Changing a nanobody against a YdaS family helix-turn-helix protein

The target was a YdaS family helix-turn-helix protein from Gammaproteobacteria, possibly just one domain of it. The site combined its N-terminal tail and first helix with its C-terminal helix and tail. Every structure and binding outcome here was computed, not measured.

Target sequence: PMDTLHPDSLVIERLGGPVKLARRLGISNRQRVQNWKARGIPADVLLANPWLRRKVMQARAEAERAGQEMVNAA

Starting nanobody (VHH): QVQLVESGGGLVQAGGSLRLSCGASGTSSRLFAQGWYRQASGKQRELVASIWFGNKTHYADSVKGRFTISRDNAKNTVYLQMNSLKPEDTAVYYCKALAFEDGQWGDYWGQGTQVTVSS

Computed backbone of the complex, before any changes:
């Protein structure tokens, strides 16, 4: 089983998975992109790719809200 | 569907320690947060500790410094290390997890494990 997911994993999968995203970003080491599913996409990559940053920030905000609802519901 | 199984509960003397485990199965690779709750007899269920993506953790004031939540990424298992236990910690402890399935966020509960701390 994989580690607990980072919300960026949802963005990665919507964009066609780690291999396809790696190709789009010009990253030859596809395992690096695979690792982002657990660790999150690095800030330098988001700074370099504003189109990706917008999607990532939306996904992270949604996950934060859902997590807060989980904590608040007993 | 996500299924959560708690283990590690039992009877322990005050001052002792226990480690609770919460294993996740099903589509467990899609978990984004997990938490431990407890419910003492006659009381409302309360949050004890949670662990979120980015290794963010939160603790109830009553357990800070004594309990530690952690995750074993290889086993998809979340732990609650409980030290310096007090009779007031006696409760059924439940694991809860946040998942994203079929385009929707949802949370799932385990069935609980009893912790009894005797004086």
């Amino acid at each position: 089983p994989m580690d607990t997911l980072h919300p960026d994993s949802l963005v990665i999968e919507r964009l066609g998975g780690p291999v396809k995203l790696a190709r789009r970003l010009g990253i030859s080491n596809r395992q690096r992109v695979q690792n982002w599913k657990a660790r999150g996409i690095p800030a330098d990559v988001l700074l370099a790719n504003p189109w990706l940053r917008r999607k990532v920030m939306q996904a992270r905000a949604e996950a934060e809200r859902a997590g807060q609802e989980m904590v608040n519901a007993a | 569907q996500v299924q959560l199984v708690e283990s590690g509960g039992g009877l322990v003397q005050a001052g002792g320690s226990l480690r609770l485990s919460c294993g996740a199965s099903g589509t467990s690779s899609r978990l984004f947060a997990q938490g431990w709750y407890r419910q003492a007899s006659g009381k409302q269920r309360e949050l004890v500790a949670s662990i979120w993506f980015g290794n963010k953790t939160h603790y109830a004031d009553s357990v800070k410094g004594r309990f530690t939540i952690s995750r074993d990424n290889a086993k998809n298992t979340v732990y609650l290390q409980m030290n310096s236990l007090k009779p007031e910690d006696t409760a059924v402890y439940y694991c809860k997890a946040l998942a994203f399935e079929d385009g929707q966020w949802g949370d799932y509960w385990g069935q609980g494990t009893q912790v009894t701390v005797s004086s």

Numbering runs sequentially along each chain rather than following an antibody scheme. In the starting model, the binder's CDR1 lay along target L5 to L10, while CDR2, CDR3 and part of the framework met target E62 to A74. A script chose the changes, always to the binder, and each mutant was built on and compared with the incumbent, the best design up to that point.

1. The affinity of the L98W, F100I, W105L mutant was estimated to be far below the incumbent's. In CDR3, L98 had rested on target A66, F100 on L10, and W105 across L10, E62, A63 and A66. The mutant could not be placed reliably, so its contacts were unknown. Shrinking two aromatics while enlarging their neighbor may have spoiled the fit across both helices.

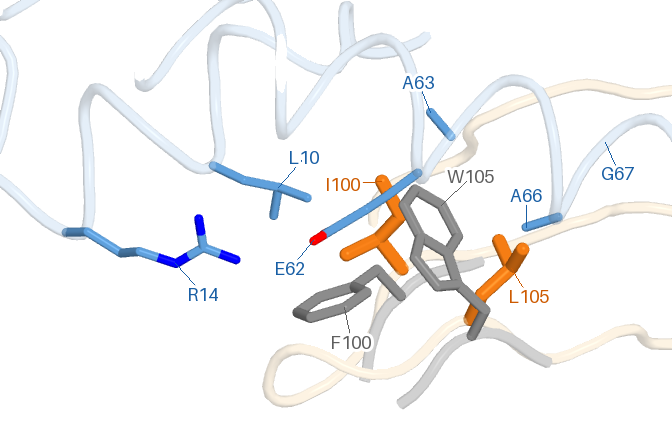
Binder W105L and F100I, overlaid on the earlier pose near target L10, E62, A63 and A66, with old side chains gray, new ones orange and target residues blue. Dashes in these pictures mark polar contacts in a single prediction; the text follows the consensus of the predictions, so the two can differ.

2. For S29G, F32R and G35K, the predicted change in binding was a large decrease. Binder S29 and G35 had only grazed the target, but F32 had covered target L5, H6, P7 and L10. No dependable pose emerged. Putting a charge on that mostly nonpolar patch was a plausible cause.

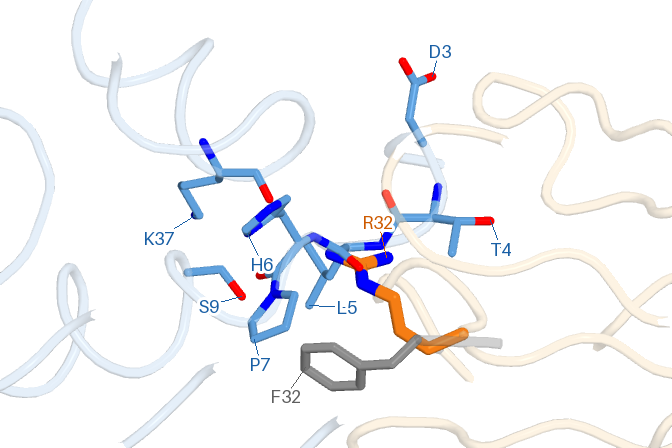
Binder F32R, overlaid on the earlier pose near target L5, H6 and P7.

3. With S28E, K96R and L98M, the modelled complex weakened. Binder S28 had no lasting contact, L98 had touched target A66, and K96 had hydrogen-bonded to the backbone of target M70 and A73. Arginine keeps the charge but has a broader tip, which may have suited that spot less, although the pose was too uncertain to tell.

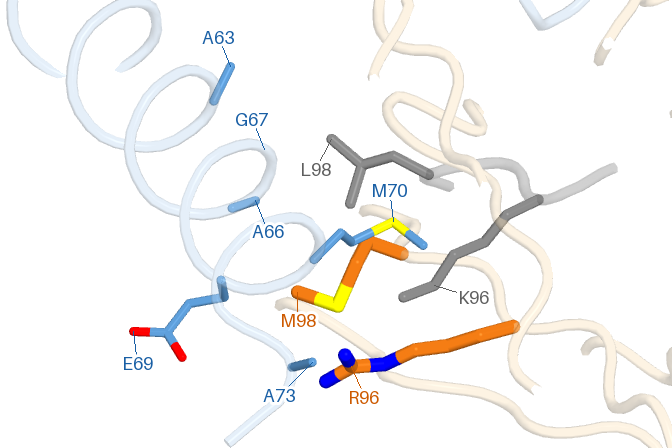
Binder L98M and K96R near target A66, M70 and A73.

4. When introduced together, L31I and F53Y improved predicted binding, and this mutant became the incumbent. In CDR1, I31 kept the backbone-to-backbone hydrogen bond with target L5 and added packing on M2. In CDR2, F53 had touched target P7, A63 and E64, whereas Y53 lay on H6 and P7. Binder L47 and S50 picked up target M70, while Y37 and K96 lost their bonds to its backbone. Closer packing on the N-terminal tail may have helped, but neither change was tested alone.

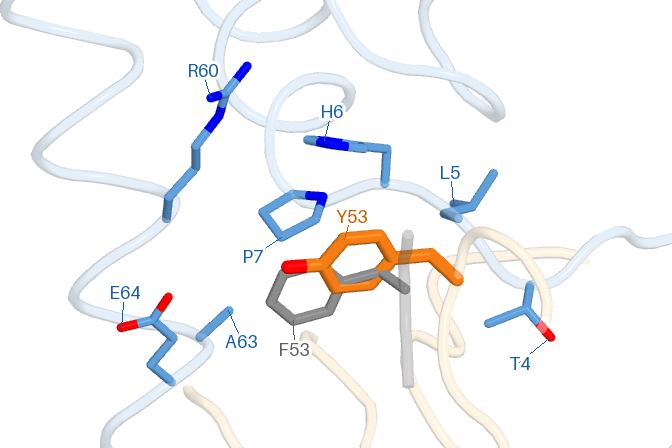
Binder F53Y near target H6, P7, A63 and E64.

5. The W52G, F100Y, G103L mutant was estimated to bind much more weakly than the incumbent. Binder W52 had covered target G67, M70 and V71, F100 had touched L10, and G103 had been uninvolved. The model gave no trustworthy arrangement. Glycine leaves room on a helix for a partner's flat ring, so removing the indole over target G67 looked the likeliest problem.

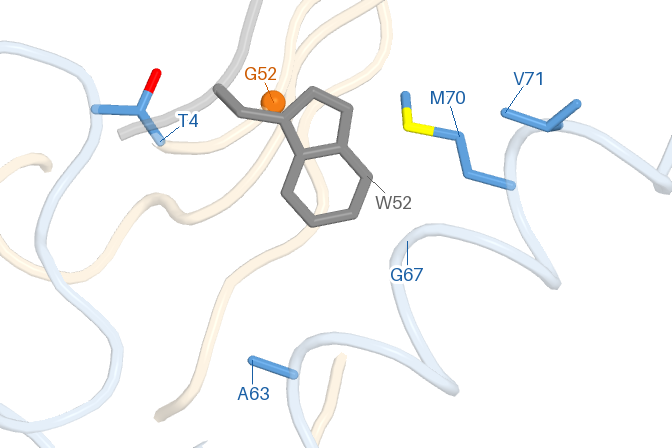
Binder W52G near target G67, M70 and V71.

6. The computed effect of T27P, F32L and G35S was a large drop in binding. Binder T27 and G35 had been marginal contacts, unlike F32, and the mutant's placement was unresolved. Leucine is still hydrophobic, so the patch from target L5 to L10 may need a ring's breadth, though the proline could also have bent CDR1.

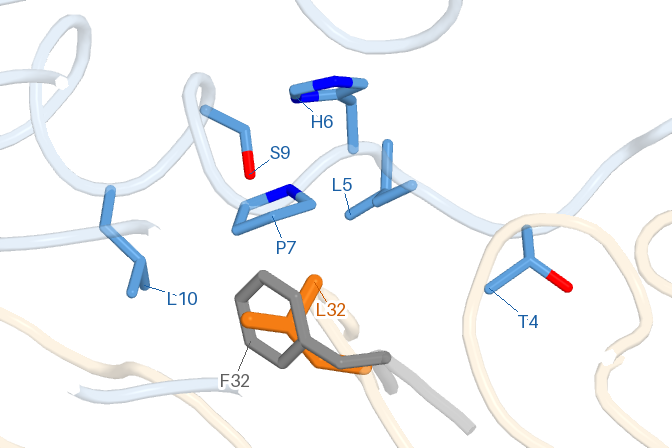
Binder F32L near target L5, H6, P7 and L10.

7. Owing to S29L, L98A and W105F, the complex was predicted to weaken greatly. Binder S29 had merely brushed target M2 and L5, while L98 and W105 had shared A66. There was no reliable pose to inspect. A small residue like target A66 leaves the binder to fill the space, and shrinking both its partners probably left a gap.

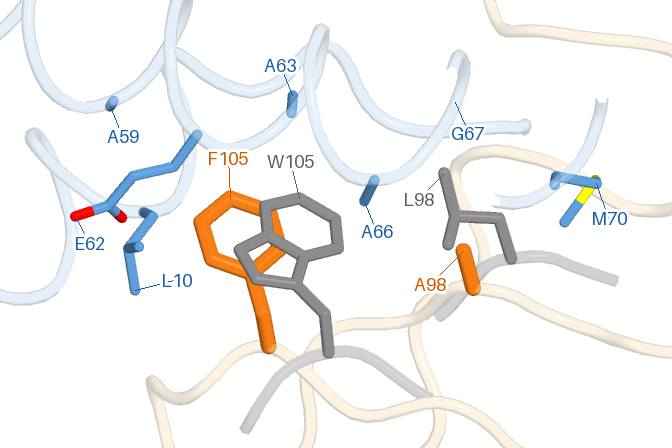
Binder W105F and L98A near target L10, E62, A63 and A66.

8. Introducing S28I and F32H severely impaired predicted binding. Binder S28 had only skimmed target M2, so suspicion fell on F32, although the new contacts could not be determined. Histidine keeps a ring but is smaller and more polar. Together with the arginine and leucine mutants, this suggested that the patch around target P7 and L10 prefers a broad, nonpolar face.

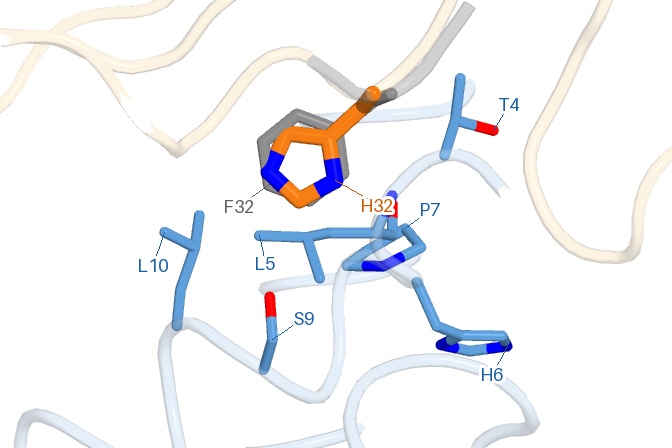
Binder F32H near target L5, H6, P7 and L10.

9. The estimated affinity with R30N, I31M and Y53S fell far short of the incumbent's. Binder R30 had packed against target L5, I31 against M2, and Y53 against H6 and P7. The mutant had no settled pose. Asparagine and serine are much shorter than the residues they replaced, so the N-terminal segment probably lost cover.

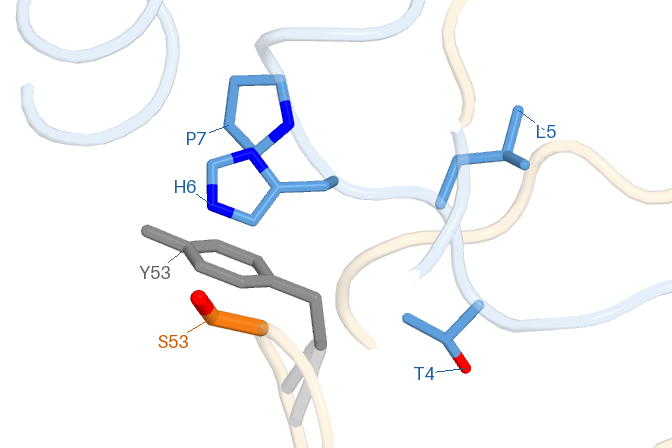
Binder Y53S, overlaid on the earlier pose near target H6 and P7.

10. For I31E, S50R and W52A, the prediction was a decrease in binding. E31 kept the backbone bond to target L5, which needs no particular side chain, but lost the packing on M2. A52 gave up target G67, M70 and V71. R50 reached that surface instead, packing on M70 and V71 and moving its hydrogen bond from the backbone of M70 to that of G67. It may have partly stood in for the tryptophan.

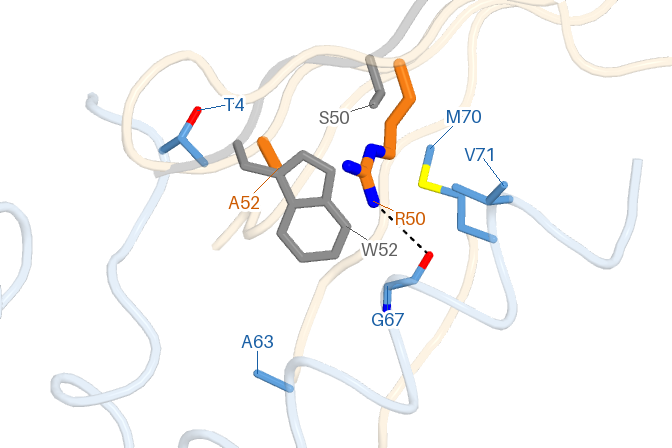
Binder S50R and W52A near target G67, M70 and V71.

11. With A33I, W52G and Y53F, the modelled complex became much weaker. Binder A33 had touched target M70, and Y53 had lain on H6 and P7. No convincing pose was found. Phenylalanine at 53 had been workable in the starting design, so the missing W52 ring was again the main suspect.

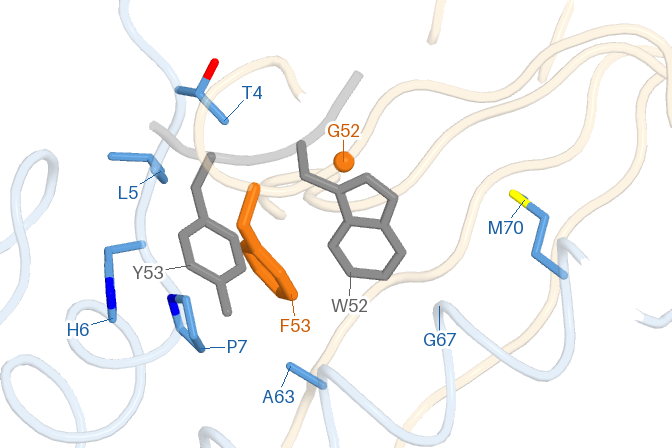
Binder Y53F and W52G near target H6, P7, G67 and M70.

12. Placed in the incumbent, S28I, A33P and L98Y sharply reduced predicted binding. Binder S28 had been peripheral, while A33 and L98 had faced target M70 and A66. The mutant's orientation was uncertain. Proline might have distorted the backbone next to F32, or tyrosine might have crowded the target helix.

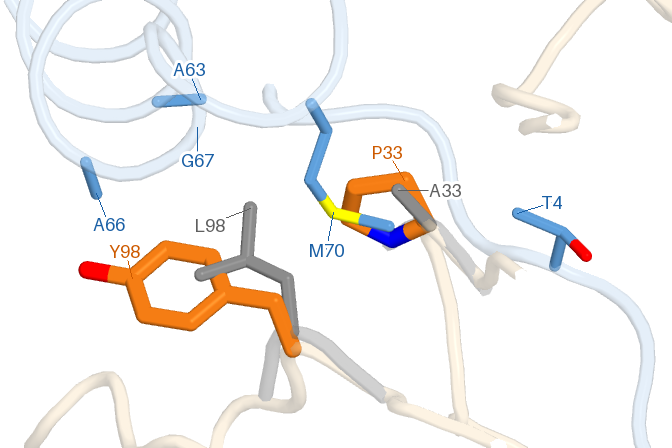
Binder L98Y and A33P, overlaid on the earlier pose near target A66 and M70.

13. The S28F, A33F, W52G mutant had a far lower estimated affinity than the incumbent. It put a ring where binder A33 had touched target M70, and removed the one that had covered G67 to V71. No firm pose resulted, and nothing suggested that either new phenylalanine could substitute for W52.

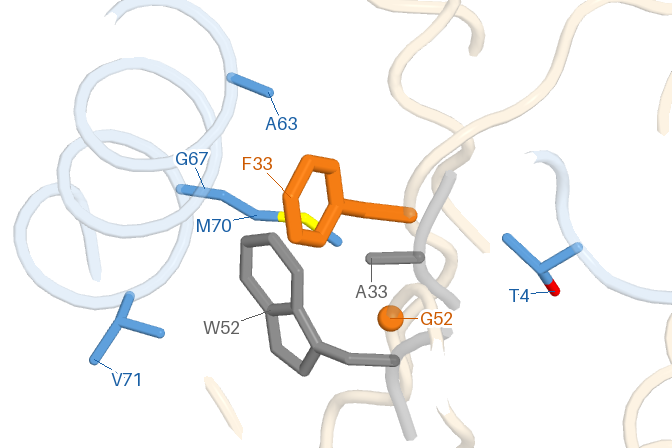
Binder A33F and W52G near target G67, M70 and V71.

14. The predicted change for Q34M and W52G was a steep fall in binding. Binder Q34 had made only glancing contact with target T4 and M70, and the mutant could not be positioned with confidence. Glycine at 52 had now accompanied large losses with quite different companions, strengthening the inference that the indole mattered.

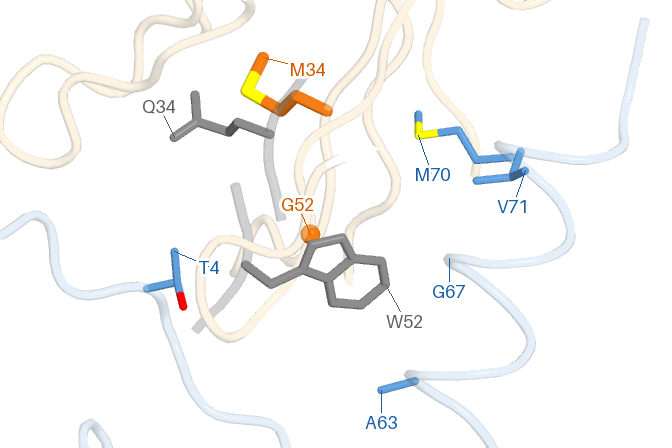
Binder W52G and Q34M near target T4, G67, M70 and V71.

15. Owing to Y53R and L98F, the complex was expected to be much weaker. Binder Y53 had lain on target H6 and P7, and L98 on A66, but their replacements could not be located reliably. Aromatic rings pack well against proline, which a flexible, charged arginine may have failed to match. Extra bulk at 98 was another candidate.

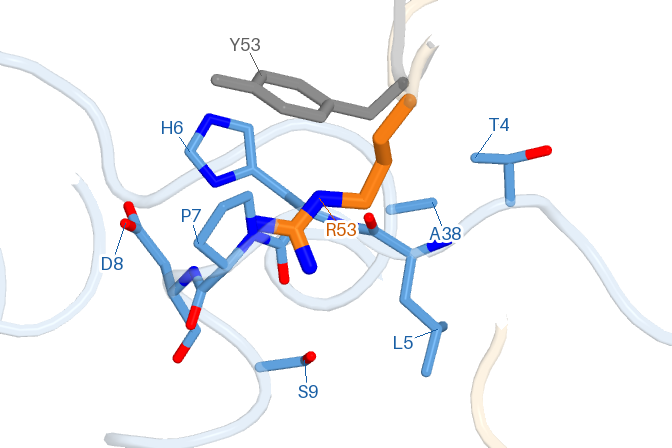
Binder Y53R, overlaid on the earlier pose near target H6 and P7.

16. When introduced into the binder, Q34T and H58G impaired predicted binding. T34, like Q34, hardly met the target, while G58 lost the packing that H58 had made on target V71. Binder L47 and S50 lost contacts with target M70, and Y37 and R45 gained A74. Uncovering the valine may have contributed.

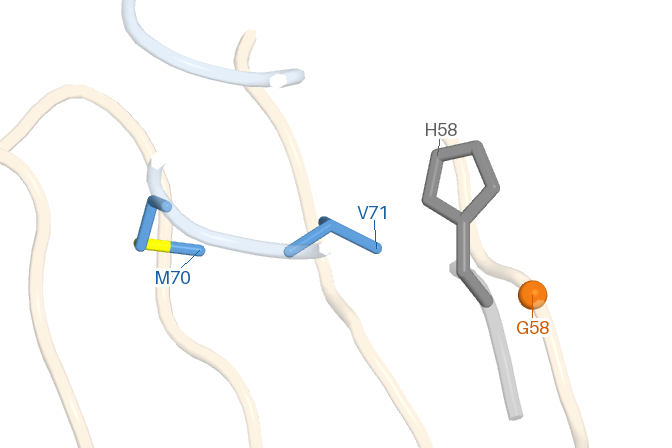
Binder H58G near target M70 and V71.

17. The affinity of the A33I, K56R, G103L mutant was estimated to exceed the incumbent's, so it took over. I33 kept target M70 and also reached G67. R56 formed a salt bridge with target E64, which K56 had made in the starting design but not in the incumbent. L103 had no steady contact. Binder Y37 gained bonds to the backbone of target M70 and V71, while L47 and S50 let go of M70. Fuller packing and the charge pair were plausible contributors, and the large loss in mutant 11 now looked more attributable to W52G than to A33I.

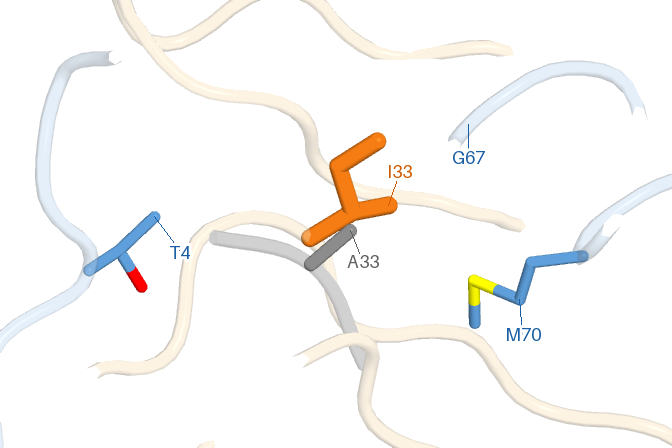
Binder A33I near target T4, G67 and M70.

18. For Y53K, R56F and L98V, the computed result was a large decrease in binding. In the new incumbent, Y53 had packed on target H6, P7 and A63 and hydrogen-bonded to both the side chain and backbone of E64. R56 had paired with that same glutamate, and L98 had touched A66 and M70. The pose was indeterminate, but phenylalanine cannot form a salt bridge and lysine lacks the ring, so both were reasonable suspects.

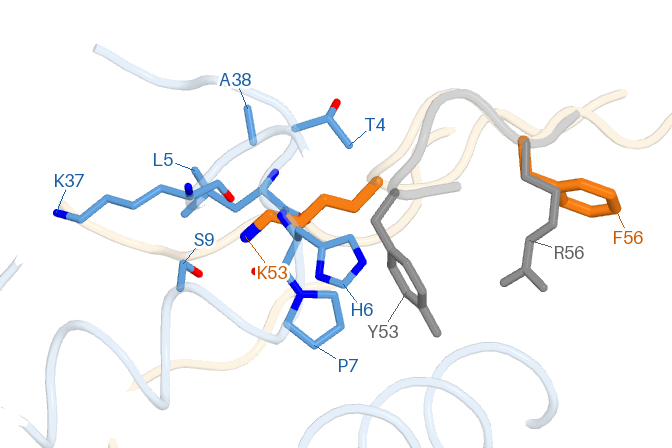
Binder Y53K and R56F, overlaid on the earlier pose near target H6 and P7.

19. With F100Y, Q104R and G106I, the modelled complex strengthened, and this mutant became the incumbent. Y100 kept the packing on target L10 and added a hydrogen bond to R14, as suits a ring with a polar tip. R104 and I106 made no lasting contact, so the contacts did not explain any part they played. Binder R30 gained target L10, while N76 lost a bond to the backbone of M2. F100Y had also been in mutant 5, where W52G presumably outweighed any benefit.

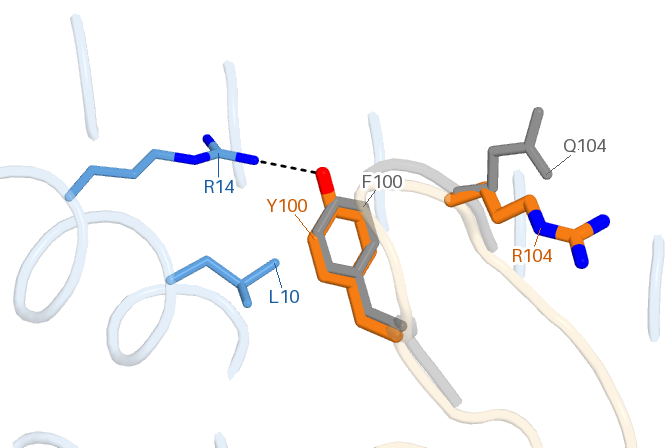
Binder F100Y and Q104R near target L10 and R14.

Mutant 19 was the best overall, with a confidently modelled interface and far better predicted binding than the start. It carried L31I, A33I, F53Y, K56R, F100Y, G103L, Q104R and G106I.

Final sequence: QVQLVESGGGLVQAGGSLRLSCGASGTSSRIFIQGWYRQASGKQRELVASIWYGNRTHYADSVKGRFTISRDNAKNTVYLQMNSLKPEDTAVYYCKALAYEDLRWIDYWGQGTQVTVSS

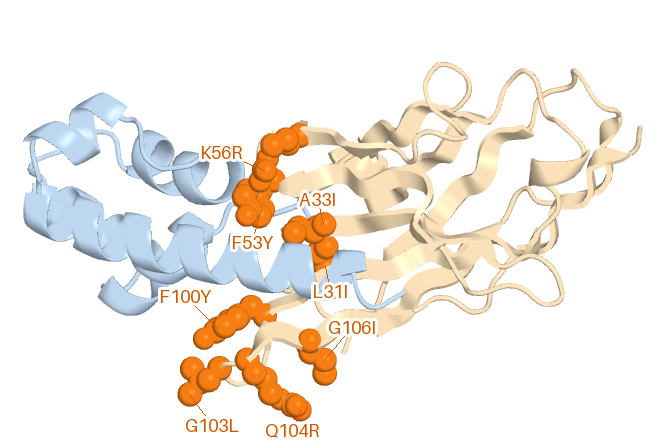
The whole final complex, with the target pale blue, the binder pale orange and side chains that differ from the start as orange spheres.

Since changes always came in groups, the preferences at individual positions remain inferences. For this target, the predictions favor aromatic cover on both ends of the chain: binder F32 over target L5, H6, P7 and L10, W52 over G67 and V71, Y53 against P7, and W105 bridging L10 to A63 and A66. Around those rings they favor medium-sized aliphatic residues, with binder I31 on target M2, I33 on G67 and M70, and L98 on A66 and M70.

The favored polar groups are binder R56 and the Y53 hydroxyl at target E64, Y100 at R14, and Y37 and K96 on the backbone near M70. The backbone bond from binder position 31 to target L5 is also worth preserving. The predictions argue against shrinking the large rings, especially W52, against charges at 32 or 53, and against trading L98 for something bulkier or smaller.